The target is an HPt domain-containing protein from Gimesia, and the sequence shown may be one domain of it. HPt domains are helical modules best known for relaying phosphoryl groups in bacterial signalling.

Target sequence: MSNSNTTNKAGQWHLIDGGRILDMAIGDTDFLAELIDLFLSIVPEQMCEISLAIERKDAATLAITAHGFKGTVANYTKAEPYLLLQELEDLGKSNRLQEASISYVELENEMQELISELNMFMAQVCH

The site lies almost wholly on helices and is strongly acidic. Glu80, Glu87, Glu99, Glu106 and Glu110 supply negative charge, while Leu83, Leu84 and Ile102 offer greasy patches between them. The binder is a nanobody, numbered sequentially along its chain.

Starting binder sequence: EVQLVESGGGVVQPGGSLRLSCVASRITLGTYRMAWYRQTPGNQRDWLATILRTGSTYYADSVKGRFTVSRDNAKNTVYLQMNSLRPEDTALYYCRDILRNYWGQGTLVTVSS

In silico complex, binder last:
């Protein structure tokens, strides 16, 4: 196969860092799939907890939850989902919940894109 | 390095209008969430308006109906149109790239007779 020693395209992912994610696996794609599945399984609960904290005007819970979820998301991306969680943490610390509700709308959208990329990444790497 | 530069501040009478501009270097503003804030001495910066990447806009209750945020991607500029100005609008006005947390140096607006 003279034209294809299969070169991965730089920048093929908008959000995820495929190289970093592969490095986490240490060559074990079954282990990687388990990590990603675990992450995807906690996303709804984390998003719901952030949404409820904003609805209840609970700035302290918003800051704590956004901080923890940001740390988990950092394993997969430092792009918009991570930056939005950093903003939500800061808004919780400063009790700026009106701005937080705006950032949450954007986080919903960016999280769906992250989920889609991780699912495509698993399909590519594991099969 | 990113720089945000505000301009268009000045002295205006109550009821007057001003248009503030925020020009960015080293980034394309049309791909970022941008906001306007203002600050009086001894107080935290107050959020005024946000324009999302999509063009959707949001406003603080204190300025809704009087201020309008907009973006001109060809000029890499975000604007704050301020109408029906009041003495309490006197402040230093900042633009901000929210997600990357870049701030401008500010432009002063003084509303007085």
């Amino acid at each position: 196969m003279s034209n294809s020693n299969t070169t991965n395209k730089a920048g093929q992912w908008h959000l995820i860092d495929g190289g970093r994610i592969l490095d986490m696996a240490i060559g074990d794609t079954d282990f990687l799939a388990e990590l990603i599945d675990l992450f995807l399984s906690i996303v709804p609960e984390q998003m719901c907890e952030i949404s409820l904290a904003i609805e209840r005007k609970d700035a302290a819970t918003l800051a704590i939850t956004a901080h923890g979820f940001k740390g988990t998301v950092a394993n997969y991306t430092k792009a918009e989902p991570y930056l939005l969680l950093q903003e939500l943490e800061d808004l919780g610390k400063s009790n700026r919940l009106q701005e937080a509700s705006i950032s949450y709308v954007e986080l919903e959208n960016e999280m769906q894109e992250l989920i889609s990329e991780l699912n495509m990444f698993m399909a590519q790497v594991c099969h | 390095e990113v720089q945000l530069v505000e301009s268009g501040g000045g002295v205006v009478q109550p009821g007057g209008s001003l248009r503030l501009s925020c020009v960015a270097s080293r980034i394309t503003l049309g791909t970022y969430r941008m906001a306007w804030y203002r600050q009086t001495p001894g107080n935290q910066r107050d959020w005024l308006a946000t324009i999302l990447r999509t063009g959707s806009t949001y406003y603080a209750d204190s300025v809704k109906g009087r201020f309008t945020v907009s973006r001109d991607n060809a000029k890499n500029t975000v604007y704050l149109q301020m109408n029906s100005l009041r003495p309490e609008d006197t402040a230093l006005y900042y633009c901000r790239d929210i997600l990357r947390n870049y701030w401008g140096q500010g432009t002063l607006v003084t509303v007085s007779s």

In the starting model, binder Arg53 (CDR2) forms salt bridges with target Glu80 and Glu110, Arg96 (CDR3) with Glu87, and Arg100 (CDR3) with Glu80. Binder Leu99 (CDR3) sits against Leu83 and Leu84, and Arg33 (CDR1) hydrogen-bonds to Ser103. Framework residues Tyr37, Arg45 and Trp47 add contacts around Arg96, Gln98, Glu99 and Ile102 of the target.

Nothing here has been tested at the bench: the structures and the binding outcomes are all computed. Each mutant is compared with the parent sequence, the best design so far, and replaces it only if predicted to bind better.

## L52Q + R53N + R96Y

This mutant changes two CDR2 residues and one in CDR3. The L52Q + R53N + R96Y variant's engagement with the target likely fades, and by a large margin. In the parent sequence, Leu52 lies against target Glu106, Arg53 bridges Glu80 and Glu110, and Arg96 pairs with Glu87. The model finds no reliable placement for the replacements. A plausible reason is the loss of two positive charges facing an acidic surface, though the three substitutions cannot be separated.

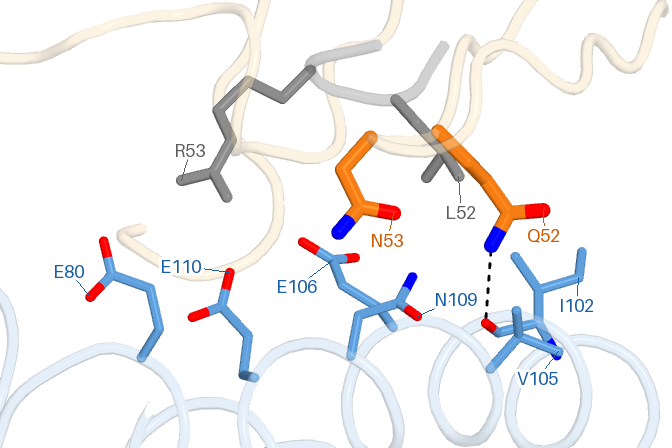
L52Q and R53N near target residues Glu80, Ile102, Glu106 and Glu110, with the old side chains in gray, the new ones in orange and the target in blue. Dashes in these pictures mark polar contacts in a single prediction; the discussion ignores those that don't recur across predictions.

## R53K + T57L

Both substitutions fall in CDR2. Binding to the target after R53K + T57L is predicted to be improved, tentatively. Lys53 keeps a salt bridge with target Glu110 but gives up the one Arg53 made with Glu80. Residue 57 has no steady target contact before or after, while binder Arg33 now also packs against Glu106. Lysine preserves the positive charge, which probably explains why the change is tolerated; the contacts do not show why it is better. Both substitutions enter the new parent sequence.

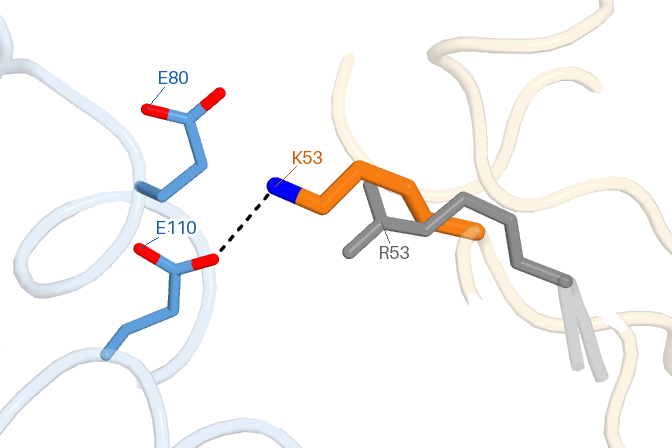
R53K beside target residues Glu80 and Glu110.

## T28D + Y32L + Y58L

Two CDR1 substitutions join one in CDR2. The predicted affinity of the T28D + Y32L + Y58L variant, set against the parent sequence, comes out far behind. Thr28 and Tyr32 have no steady target contact in the parent, whereas Tyr58 packs on target Ile102. The mutant has no dependable modelled pose, so its contacts cannot be read. Asp28 brings negative charge towards an acidic target, which may contribute, but no substitution is isolated.

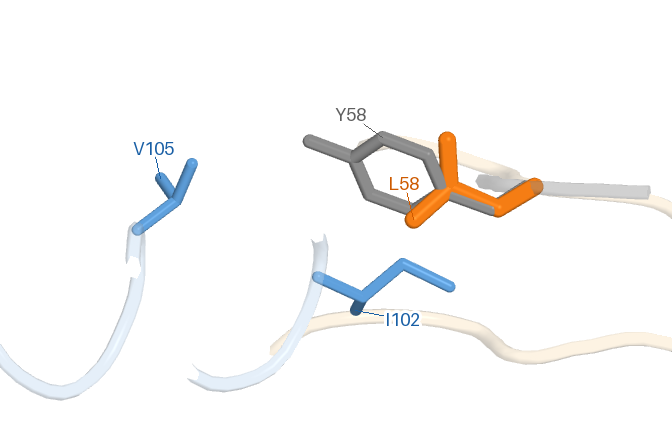
Y58L near target residues Ile102 and Val105.

## Y32H + L52G + R96E

The substitutions touch all three CDRs. For the binder in complex with the target, the Y32H + L52G + R96E variant is predicted to be a strongly affinity-reducing change. Parent Leu52 rests on target Ile102 and Glu106, and Arg96 forms a salt bridge with Glu87; Tyr32 makes no steady contact. The new interface is not confidently modelled. Glycine has no side chain to replace leucine's, and Glu96 would set like charge against Glu87, so either could plausibly contribute.

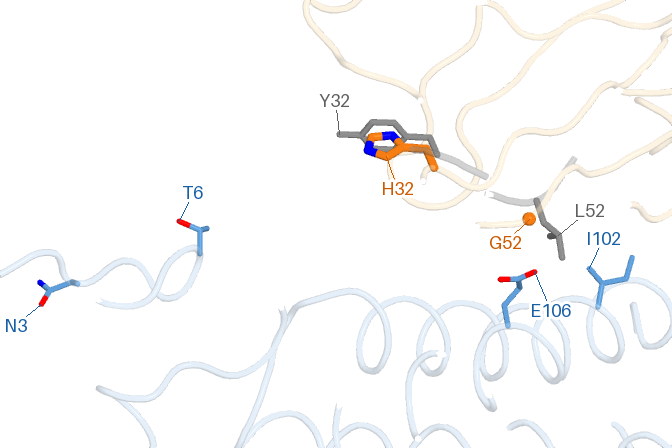
Y32H and L52G, with target residues Ile102 and Glu106 among those drawn.

## R33I + L52I + L99R

One residue changes in each CDR. The R33I + L52I + L99R variant's engagement with the target likely fades, and heavily. Parent Arg33 makes salt bridges with target Glu106 and Glu110, Leu52 covers Ile102 and Glu106, and Leu99 packs on Leu83 and Leu84. The model cannot settle the mutant's interface. The substitutions appear to misplace polarity: uncharged isoleucine replaces an arginine facing acids, and charged arginine replaces a leucine facing leucines.

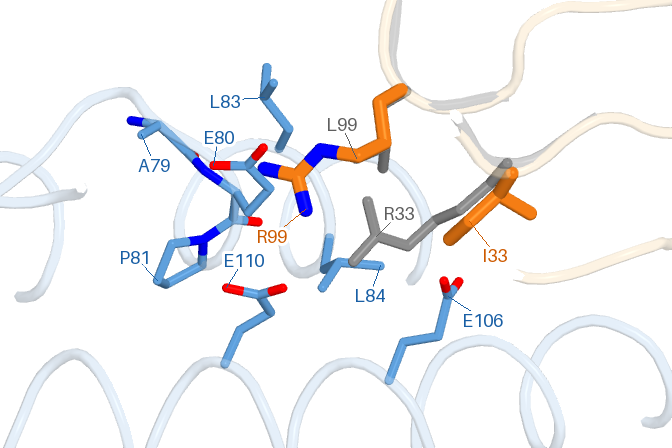
R33I and L99R, with the variant laid onto the earlier design's pose, near target residues Leu83, Leu84, Glu106 and Glu110.

## Y59A + R96W

This mutant pairs a CDR2 substitution with one in CDR3. Binding to the target after Y59A + R96W is predicted to be much reduced, tentatively. Parent Tyr59 only grazes target Gln98, while Arg96 holds its salt bridge with Glu87. No trustworthy pose emerges for the mutant. Tryptophan is large and aromatic but carries no charge to pair with Glu87, a likely part of the penalty, although Y59A is not excluded.

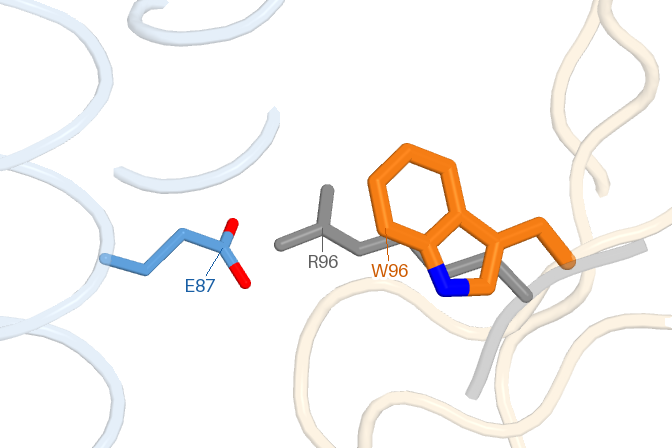
R96W beside target residue Glu87.

## Y59L + L99Y + R100K

One CDR2 substitution accompanies two neighbours in CDR3. The predicted affinity of the Y59L + L99Y + R100K variant, set against the parent sequence, comes out far behind. Parent Leu99 packs on target Leu83 and Leu84, Tyr59 has a marginal contact with Gln98, and Arg100 has no steady contact. The mutant's contacts remain unresolved. Tyr99 places a bulkier, more polar group opposite two leucines, which may fit poorly.

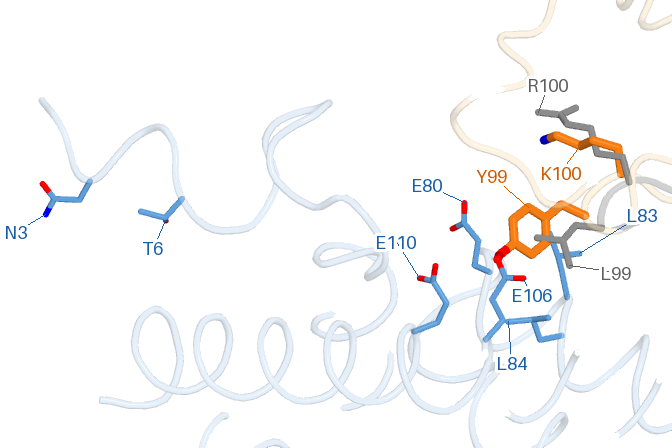
L99Y and R100K, with target residues Glu80, Leu83 and Leu84 among those drawn.

## Y59L + R96K

Here Y59L returns with a charge-preserving substitution in CDR3. For the binder in complex with the target, the Y59L + R96K variant is predicted to be an affinity-reducing change. Leu59 keeps the slight contact with target Gln98, but Lys96 loses the salt bridge that Arg96 makes with Glu87. Binder Arg33 now pairs with Glu87 instead. Positive charge alone therefore seems insufficient at position 96, perhaps because lysine differs from arginine in size and shape.

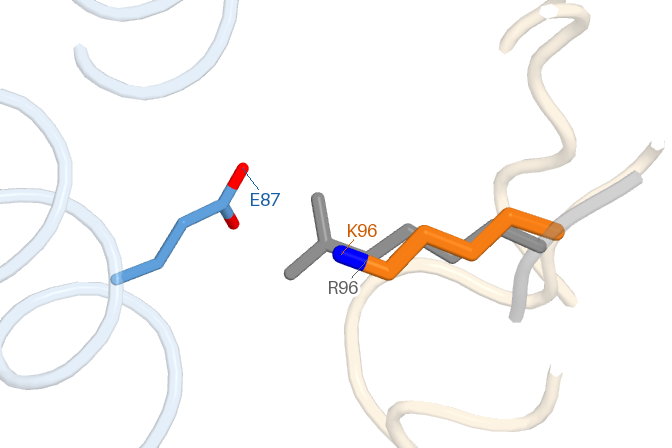
R96K beside target residue Glu87.

## L52N + L99F

One substitution lies in CDR2, the other in CDR3. The L52N + L99F variant's engagement with the target likely fades. Asn52 still packs on target Glu106 and adds a hydrogen bond to it, and Phe99 stays against Leu83 and Leu84. Elsewhere, Arg96 loses its salt bridge with Glu87, Arg33 turns from Glu106 to Glu87, and Tyr58 gains a hydrogen bond to Glu106. The direct contacts look adequate, so the cost may lie in this wider rearrangement.

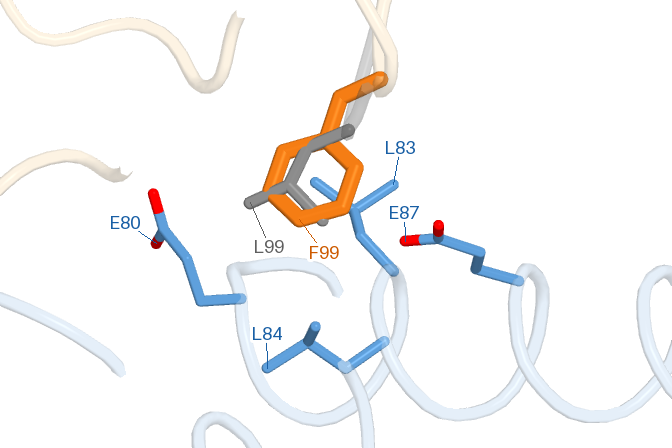
L99F near target residues Glu80, Leu83, Leu84 and Glu87.

## Y32F + R33G + I98L

Two adjacent CDR1 residues change along with one in CDR3. Binding to the target after Y32F + R33G + I98L is predicted to be much reduced, tentatively. Parent Arg33 contacts target Glu106 and Glu110, and Ile98 packs on Glu87; Tyr32 has no steady contact. The mutant yields no firm pose. Gly33 removes the whole charged side chain, a plausible source of loss, though the other two changes remain entangled with it.

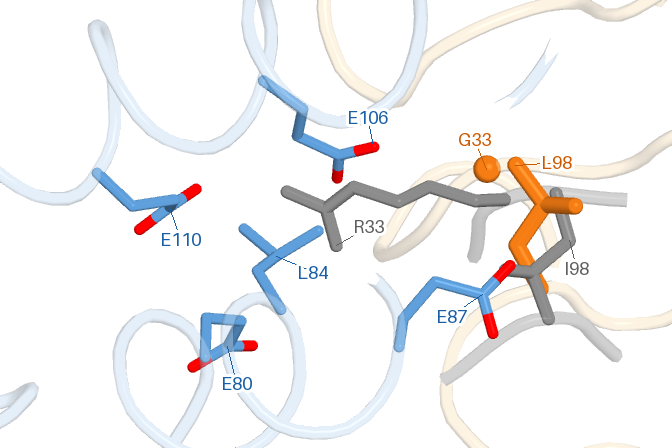
R33G and I98L near target residues Glu87, Glu106 and Glu110.

## R33Y + I98Y + R100D

CDR1 receives one substitution and CDR3 two. The predicted affinity of the R33Y + I98Y + R100D variant, set against the parent sequence, comes out far behind. Parent Arg33 pairs with target Glu106 and Glu110, Ile98 lies against Glu87, and Arg100 has no steady contact. The mutant's interface cannot be modelled with confidence. Two positive charges disappear and a negative one arrives, an unfavourable exchange against so acidic a surface.

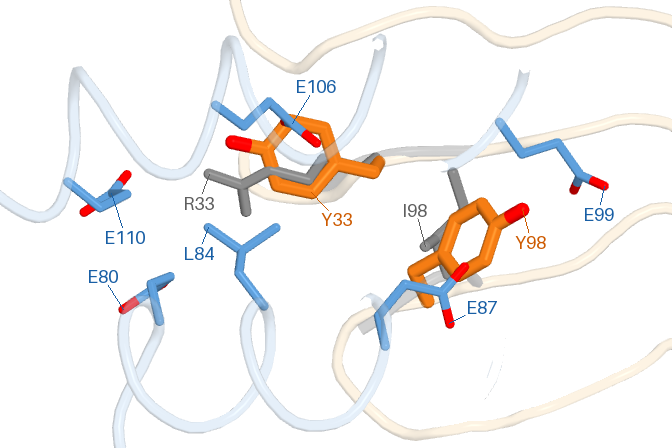
R33Y and I98Y, with the variant laid onto the earlier design's pose, near target residues Glu87, Glu106 and Glu110.

## Y32R + R33T + I98T

The same three positions in CDR1 and CDR3 seen with Y32F now take different residues. For the binder in complex with the target, the Y32R + R33T + I98T variant is predicted to be an affinity-enhancing change. Thr33 gives up the salt bridges with target Glu106 and Glu110 but packs on Glu106 and hydrogen-bonds to it. Thr98 keeps its place against Glu87, and Arg32 makes no steady contact. The contact changes alone do not explain the gain. All three substitutions join the parent sequence.

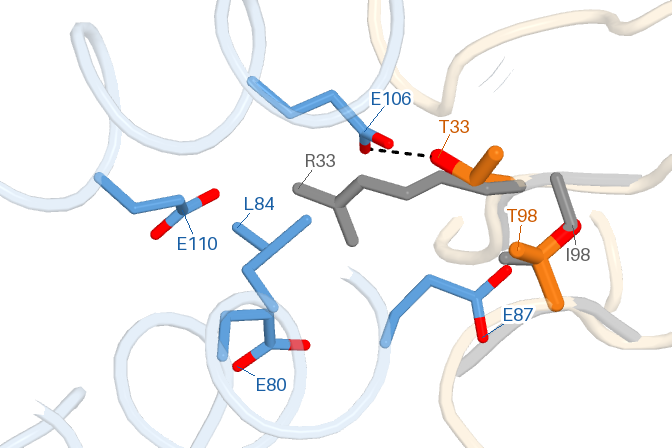
R33T and I98T near target residues Glu87, Glu106 and Glu110.

## K53N + R96Y + L99Q

One CDR2 residue and two in CDR3 change. The K53N + R96Y + L99Q variant's engagement with the target likely fades, and by a wide margin. In the parent, Lys53 pairs with target Glu110, Arg96 with Glu87, and Leu99 packs on Leu83 and Leu84. No replacement has a reliable modelled contact. Two charges are lost and a polar side chain faces the leucines, so the result fits the site's chemistry without identifying a single cause.

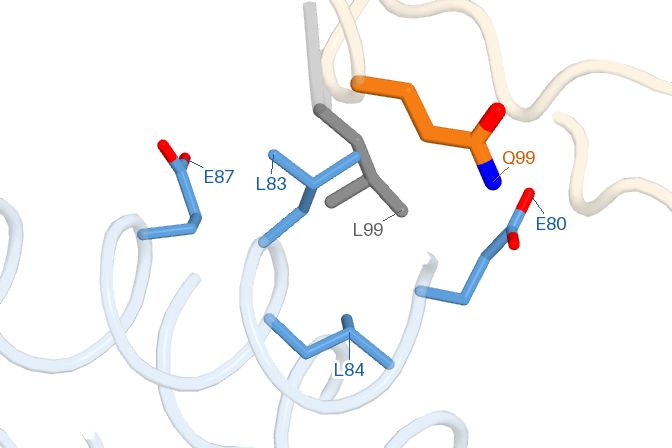
L99Q, with the variant laid onto the earlier design's pose, near target residues Leu83 and Leu84.

## T33S + T50K + L52V

One CDR1 substitution joins two in CDR2. Binding to the target after T33S + T50K + L52V is predicted to be improved, tentatively. Ser33 retains the hydrogen bond to target Glu106, and Val52 still packs on that residue. Lys50 packs on Ile102 and forms a salt bridge with Glu106, where Thr50 had only a marginal contact with Ile102. Lys53 adds a salt bridge with Glu113, while Thr98 loses its contact with Glu87. The extra charge pairing probably helps. All three substitutions are carried forward.

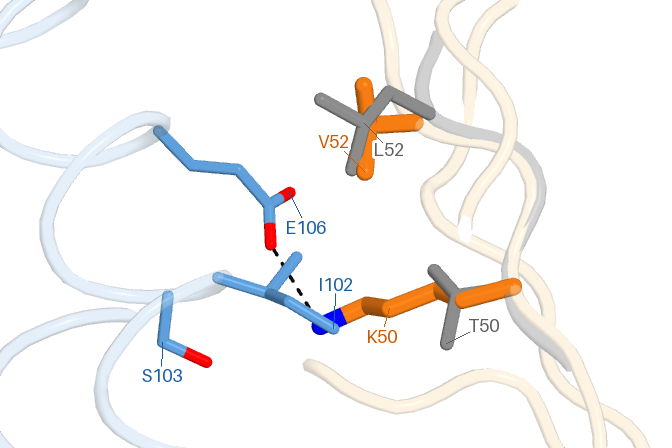
T50K and L52V near target residues Ile102, Ser103 and Glu106.

## K50T + V52L + K53R

This mutant restores the starting residues at three CDR2 positions. The predicted affinity of the K50T + V52L + K53R variant, set against the parent sequence, comes out far behind. Thr50 loses the contacts with target Ile102 and Glu106, Arg53 loses the salt bridges with Glu110 and Glu113, and Leu52 moves from Glu106 to Glu113. The binding pose shifts, and Arg100 also loses Glu80. Fewer charge pairs plausibly account for much of the drop.

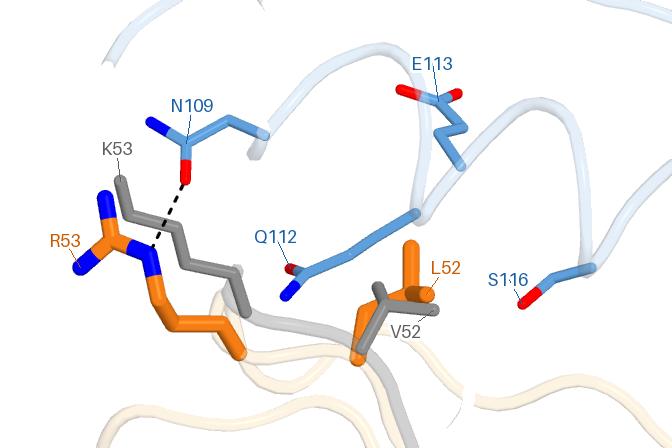
V52L and K53R, with the old binder laid onto the new pose, near target residues Asn109, Gln112, Glu113 and Ser116.

## Y58T + R96E

One substitution lies in CDR2 and one in CDR3. For the binder in complex with the target, the Y58T + R96E variant is predicted to be a strongly affinity-reducing change. Thr58 still packs on target Ile102, but Glu96 loses the salt bridge with Glu87, as expected for two like charges. Lys50 pairs with Glu87 instead, while framework Tyr37, Arg45 and Trp47 lose contacts with Glu99, Arg96 and Ile102 respectively.

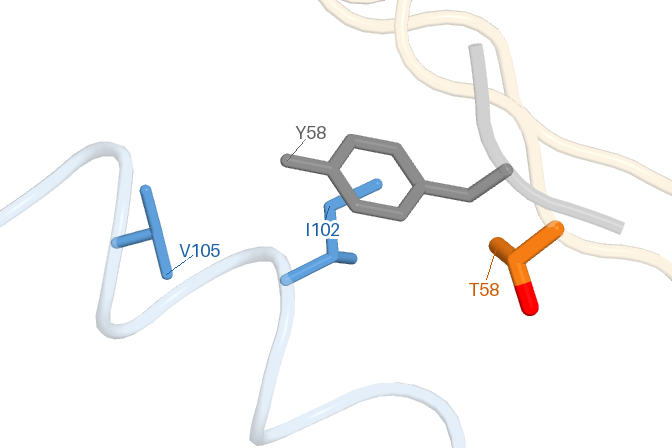
Y58T near target residues Ile102 and Val105.

## The final design and what the target favors

The best design overall is the parent sequence established by T33S + T50K + L52V. It is predicted to bind far better than the starting binder, from which it differs by Y32R, R33S, T50K, L52V, R53K, T57L and I98T.

Final binder sequence: EVQLVESGGGVVQPGGSLRLSCVASRITLGTRSMAWYRQTPGNQRDWLAKIVKTGSLYYADSVKGRFTVSRDNAKNTVYLQMNSLRPEDTALYYCRDTLRNYWGQGTLVTVSS

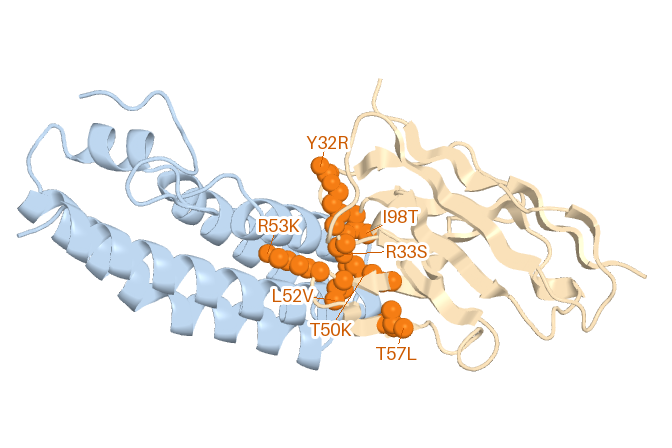
The whole final complex, with the target in pale blue, the binder in pale orange and the side chains that differ from the start as orange spheres.

The predictions favor a binder that meets this acidic helical surface with well-placed positive charge. Position 96 appears to want arginine, for Glu87: tyrosine, tryptophan, glutamate and even lysine all accompany losses, though never alone. Lysine suits positions 50 and 53 in the final design, where it pairs with Glu106 and with Glu110 and Glu113; asparagine at 53 appears only in much weaker mutants. Arg100 pairs with Glu80 in the final model, and its replacements by lysine and aspartate both occur in losing combinations.

Between the charges, position 99 favors leucine against Leu83 and Leu84. Arginine, tyrosine, glutamine and phenylalanine all coincide with losses, even though phenylalanine keeps the contact. At position 33, a small hydroxyl side chain that reaches Glu106 appears in both later gains, whereas isoleucine, glycine and tyrosine do not fare well. Valine serves at position 52, and tyrosine at 58 remains the safer choice, but the evidence at both is confounded by accompanying substitutions.

The main things to avoid are negative charge facing the glutamates, loss of the positive side chains that pair with them, and polar or charged groups against the leucine patch. More contacts do not guarantee a better prediction, and these preferences remain hypotheses until binding is measured.